User: The target is 5-formyltetrahydrofolate cyclo-ligase from an unclassified Candidatus Micrarchaeota organism.

Target sequence: MEKKEIRESMQKERLLHSDAEKRKKSKRIMERLLLLPEFDGAKKVLLYLSKNYEVRTDDLVLRTIRMGKEVFLPRTDMGKSELEICSVKTLDSLVRGAYDVLEPSSETPAALPKEVECAIIPGAAFDEEGNRIGHGKGYYDRFLKKLKPNTPKIGLAFEFQLTYGAIPVQGHDIGVDYIITEERVIQCRKGME

Starting minibinder sequence: MIKEKIEKLKEEAEEVAEELKELAKKFKNGNYKSYHEIIKESLAFEAEEAAEKIKKAKSPEEAEEIFLEYMEDMLELLKEFKKILKELKELEEK

Model: All structures and binding changes here are computed predictions, not experimental observations.

User: If Tyr35Arg/Glu80Met is the only difference from the starting binder, our first reference, does binding stay the same?

Model: No, it is predicted to decrease. Binder Arg35 rests against target Leu35, as the tyrosine does. Met80 lies against target Glu31 and Arg32, but gives up the glutamate's packing on Arg28 and salt bridge to Arg32. Losing that charge pair may contribute.

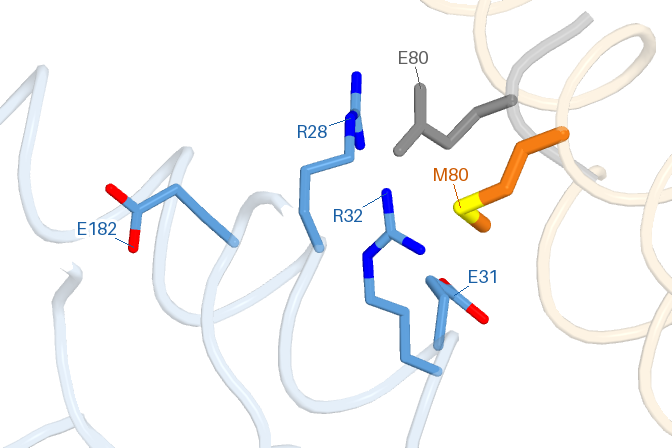
Glu80Met near target Arg28, Glu31 and Arg32, with the old side chain gray, the new one orange and target residues blue. In every panel, a dashed line is a polar contact in that particular model; the text goes by what most predictions agree on, which may be fewer bonds.

User: What affinity change is expected for Lys83Glu/Leu88Phe?

Model: A predicted decrease. Glu83 removes a positive charge near target Arg32 but finds no steady partner. Phe88 keeps the leucine's contacts with target Leu35 and Leu36, adding Arg32 and Val185. Both look reasonable, so the loss is hard to explain, although binder Glu49 now sits near the like-charged target Asp59.

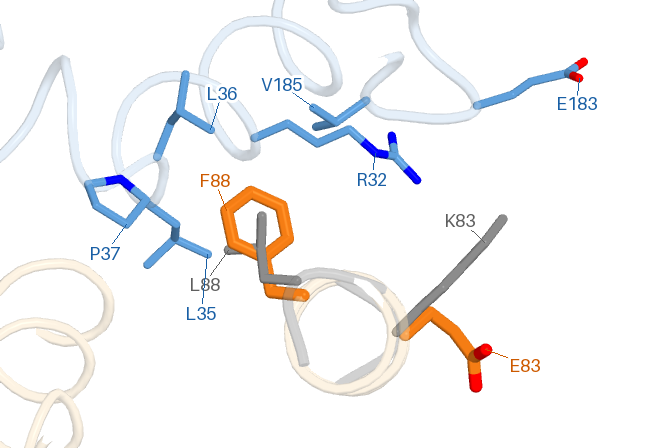
Lys83Glu/Leu88Phe with target Arg32, Leu35, Leu36 and Val185.

User: Does binding go down after Glu49Asp/Leu88Ile?

Model: Yes, in the model it does. The shorter Asp49 loses the salt bridge to target Lys27. Ile88 stays on target Leu35 but trades Leu36 for Pro37, perhaps fitting this hydrophobic patch less well.

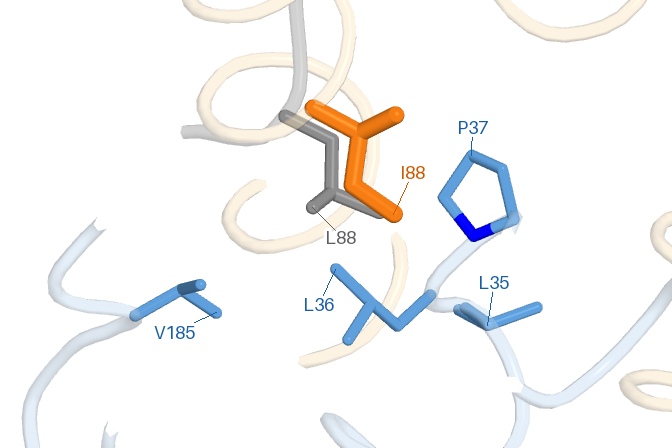
Leu88Ile beside target Leu35, Leu36 and Pro37.

User: How does Ile84Phe/Glu87Tyr stack up against the reference?

Model: Far behind on predicted binding. Phe84 keeps target Arg32 and Leu35 but exchanges Glu31 for Val185. Tyr87 also settles on Val185, sacrificing the glutamate's salt bridge to Arg32. Binder Leu91 loses its own contact with Val185, so the two rings may be crowding this end of the helix.

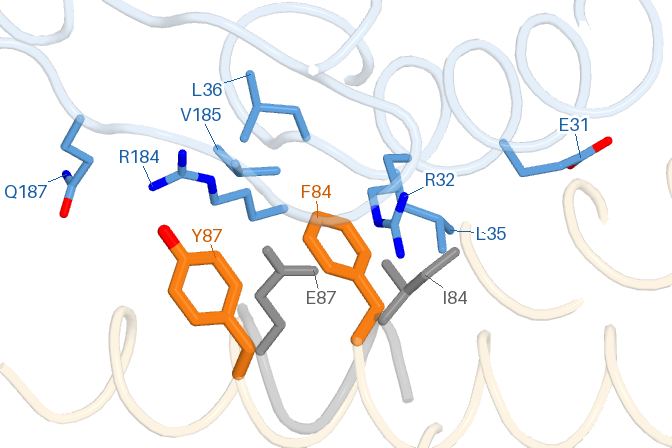
Ile84Phe/Glu87Tyr with target Glu31, Arg32, Leu35 and Val185.

User: Does Glu48Leu/Leu77Val make a better binder?

Model: No, a worse one by prediction. Leu48 cannot replace the salt bridge to target Arg66. Val77 leaves target Glu31 and only grazes Lys27, while binder Glu49 loses its bridge to that lysine. Both charge pairing and packing appear to suffer.

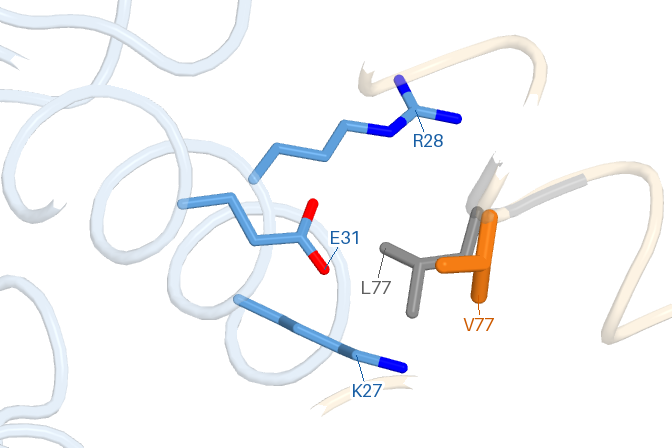
Leu77Val near target Lys27, Arg28 and Glu31.

User: Would Glu46Arg/Ile84Leu count as affinity maturation?

Model: No, it sharply erodes predicted affinity. Arg46 pairs with target Glu31, but forfeits the salt bridge to Lys27 and brings positive charge near Arg28. Leu84 keeps target Arg32 and Leu35 while losing Glu31. The bridge from binder Glu41 to target Arg66 also disappears, suggesting a wider disturbance.

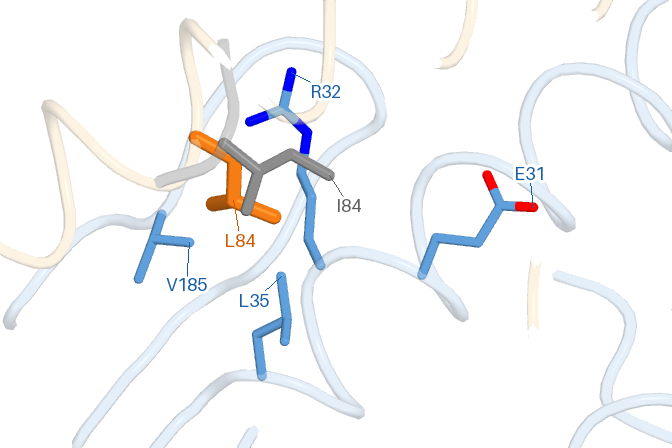
Ile84Leu with target Glu31, Arg32 and Leu35.

User: With only Asn31Arg/Glu49Asp changed, does binding stay the same?

Model: No, it is predicted to increase, and this design becomes the reference. Binder Asn31 has no lasting target contact, whereas the longer arginine reaches target Pro37. Asp49 again gives up the bridge to target Lys27. That points toward the arginine as the helpful substitution, though it is not tried alone.

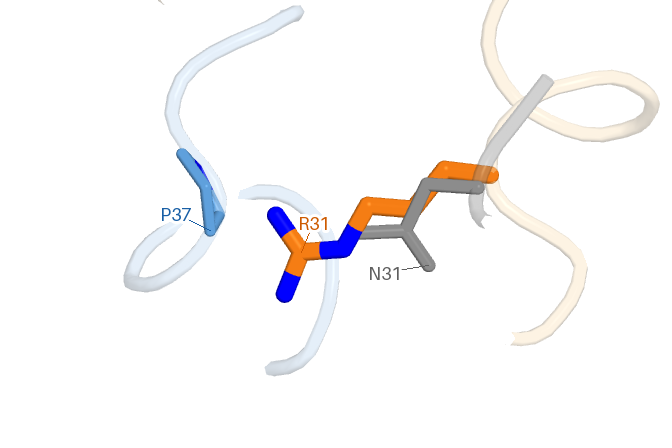
Asn31Arg beside target Pro37.

User: What is the expected affinity change for Leu77Ala/Leu91Glu?

Model: A computed decrease. Ala77 only brushes target Arg28 and Glu31, where leucine packs against Glu31. Glu91 abandons the hydrophobic contact with target Val185. Like the valine result, this is consistent with binder position 77 needing a longer side chain.

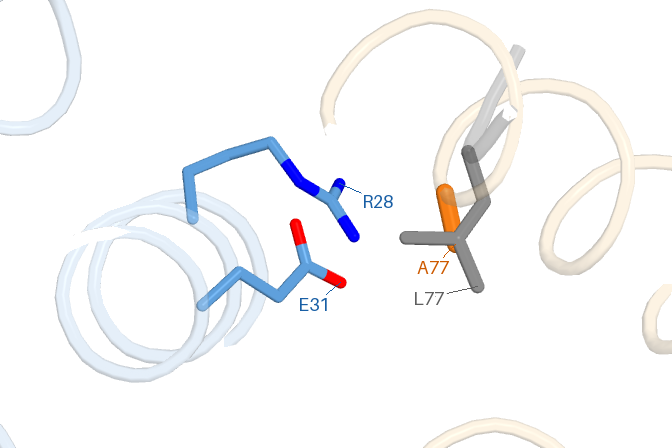
Leu77Ala near target Arg28 and Glu31.

User: After Ile38Glu/Phe45Arg, does binding drop?

Model: Yes, steeply in the prediction, and the model cannot place the binder reliably. In the reference, binder Ile38 nestles against target Leu34, Leu35 and Met67, and Phe45 lies on target Arg63 and Arg66. Putting an acid on hydrophobic residues and an arginine among arginines plausibly disrupts both patches.

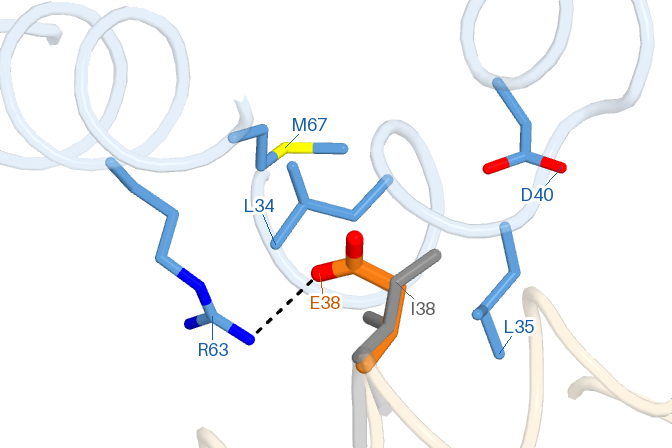
Ile38Glu with target Leu34, Leu35, Arg63 and Met67.

User: How does Glu41Asp/Glu87Trp compare with the reference?

Model: It falls far behind in modelled binding. Asp41 still pairs with target Arg66 and adds a bridge to Arg63. Trp87 touches target Leu36, Tyr178 and Val185, but loses the glutamate's salt bridge to Arg32 and hydrogen bond to the Val185 backbone. As with tyrosine, a ring seems a poor exchange for this acid.

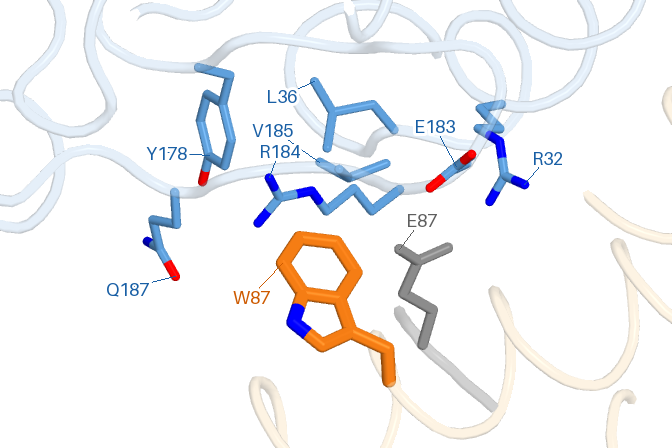
Glu87Trp with target Arg32, Leu36, Tyr178 and Val185.

User: Is Phe45Asp/Phe81Ala a better binder?

Model: No, it is predicted to be much worse, with no trustworthy bound arrangement. Binder Phe45 normally covers target Arg63 and Arg66, and Phe81 covers target Glu31 and Leu35. Aspartate complements the arginines' charge, but removing a broad packing surface from each of two helices probably outweighs that.

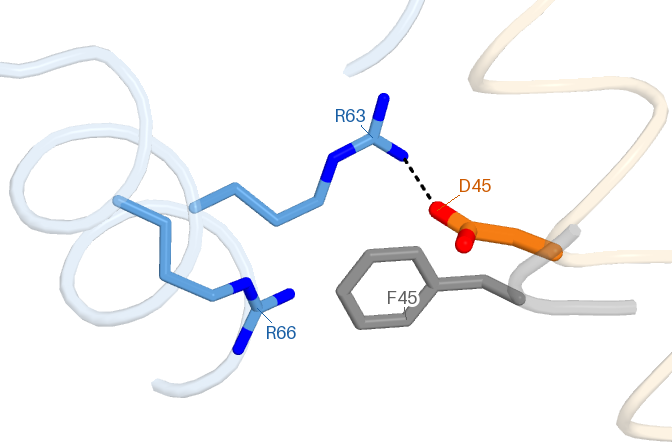
Phe45Asp beside target Arg63 and Arg66.

User: Is Leu77Met/Glu80Asn an affinity-maturing change?

Model: Yes, predicted affinity rises, and both substitutions join the reference. Met77 preserves the packing on target Glu31. Asn80 surrenders the salt bridge to target Arg32, but hydrogen-bonds to Glu31 and the Arg28 backbone. Its amide can donate hydrogen bonds, unlike a charged glutamate or the earlier methionine, which may explain the gain.

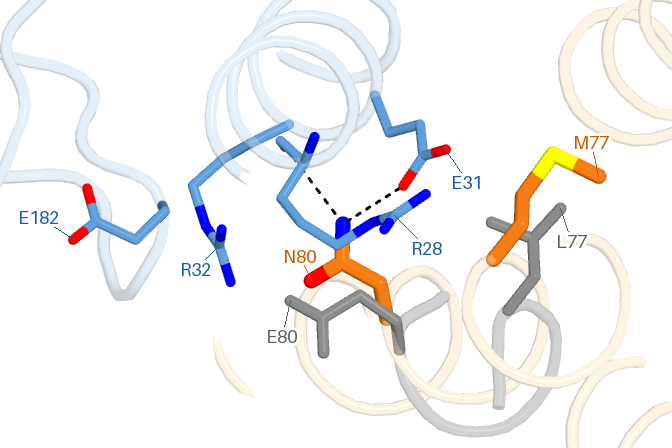
Leu77Met/Glu80Asn with target Arg28, Glu31 and Arg32.

User: If Glu76Asp/Phe81Tyr is the only difference, does binding remain the same?

Model: Yes, the prediction is about level, so the reference stays. Tyr81 rests on target Glu31 and Leu35 just as phenylalanine does. Asp76 loses the salt bridges to target Lys24 and Arg28 and hardly reaches either. Those bridges may matter little, or the tyrosine may compensate.

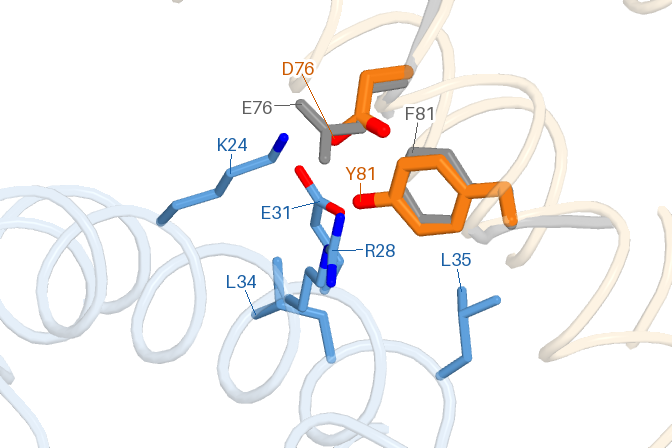
Glu76Asp/Phe81Tyr with target Lys24, Arg28, Glu31 and Leu35.

User: What affinity change should I expect from Glu41Pro/Glu76Met?

Model: A large predicted decrease. Pro41 loses the salt bridge to target Arg66, and Met76 loses those to target Lys24 and Arg28. Since the previous design tolerates losing the latter bridges, suspicion falls on proline, which can distort a helix, though methionine also removes the negative charge.

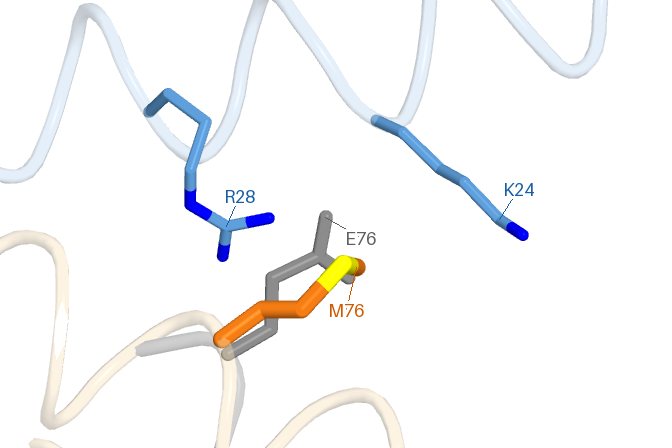
Glu76Met near target Lys24 and Arg28.

User: Does binding weaken after Tyr35Asp/Lys83Leu?

Model: Yes, greatly, according to the model. Binder Asp35 still touches target Leu35, but places negative charge by that hydrophobic residue and near Asp40. Leu83 escapes repulsion from target Arg32 yet loses the salt bridge that the reference's lysine makes with target Glu183. Either could be costly.

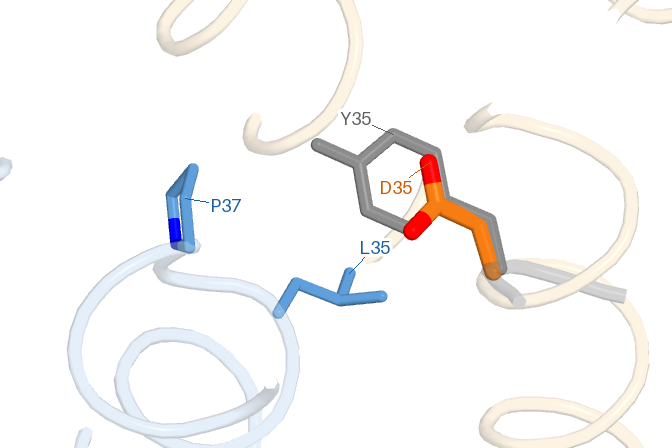
Tyr35Asp beside target Leu35 and Pro37.

User: Where does Arg31Glu/Asn80Glu stand against the reference?

Model: Far behind in predicted binding. Binder Glu31 loses the arginine's contact with target Pro37. Glu80 recovers its salt bridge to target Arg32 but drops the hydrogen bonds to target Glu31 and the Arg28 backbone. Binder Met77 also slips off target Glu31. Contacts from both earlier improvements are undone together.

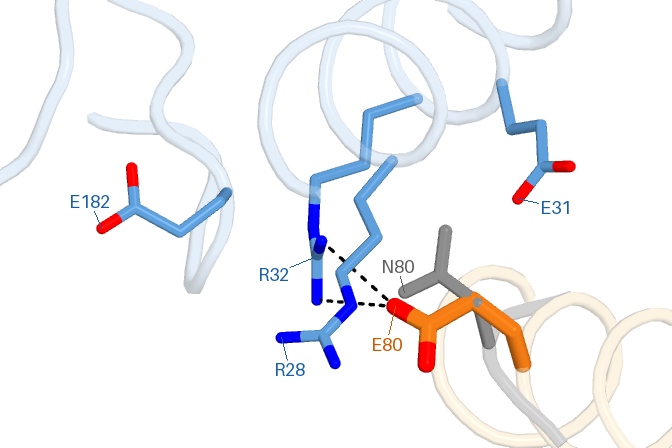
Asn80Glu with target Arg28, Glu31 and Arg32.

User: Does Ile84Thr/Leu88Phe make a better binder?

Model: Yes, by prediction, and it becomes the reference. Thr84 keeps packing on target Arg32 and Leu35 and hydrogen-bonds to Arg32, as binder Asn80 now does too. Threonine shares isoleucine's branch near the backbone, which leucine and phenylalanine lack. Phe88 extends from target Leu35 to Leu36 and Val185, while binder Leu91 leaves Val185. Phe88 also appears in a design predicted to be weaker, so its value may depend on its neighbors.

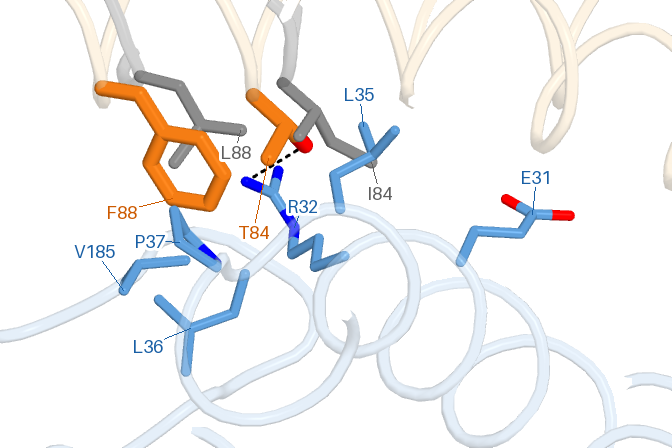
Ile84Thr/Leu88Phe with target Arg32, Leu35, Leu36 and Val185.

User: Which design is best overall?

Model: This last one, carrying Asn31Arg/Glu49Asp/Leu77Met/Glu80Asn/Ile84Thr/Leu88Phe. Its interface is modelled with confidence, and it is predicted to bind far better than the start.

Final sequence: MIKEKIEKLKEEAEEVAEELKELAKKFKNGRYKSYHEIIKESLAFEAEDAAEKIKKAKSPEEAEEIFLEYMEDMLEMLKNFKKTLKEFKELEEK

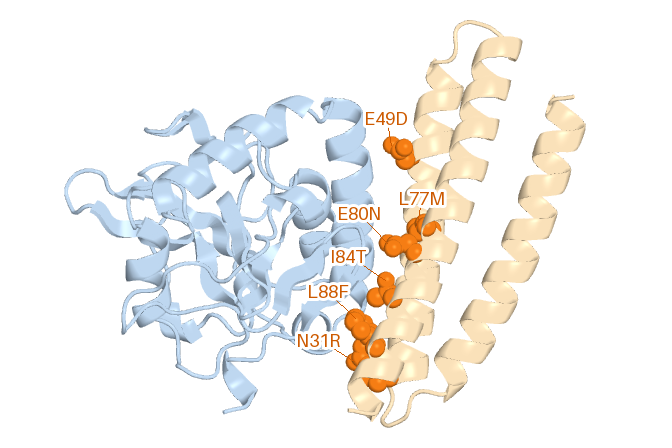
The final complex, with the target pale blue, the binder pale orange and side chains that differ from the start as orange spheres.

User: What does this target want from a binder?

Model: The predictions favor two helices that cover target Leu35 and its neighbors with binder Tyr35, Ile38, Phe88 and an aromatic at 81, while Phe45 lies across target Arg63 and Arg66. They favor a long hydrophobic side chain at binder 77, and compact hydrogen-bonding ones at 80 and 84, facing target Arg28, Glu31 and Arg32.

Around this, they favor binder glutamates at 41 and 48 for target Arg66, at 46 for Lys27 and at 87 for Arg32. Binder Lys83 pairs with target Glu183, and binder Arg31 reaches target Pro37 and, in the final model, Asp40.

They disfavor charges at binder 35, 38 and 45, short side chains at 77, rings at 84 or 87, and proline at 41. Because the substitutions come in pairs, each single-position preference remains an inference.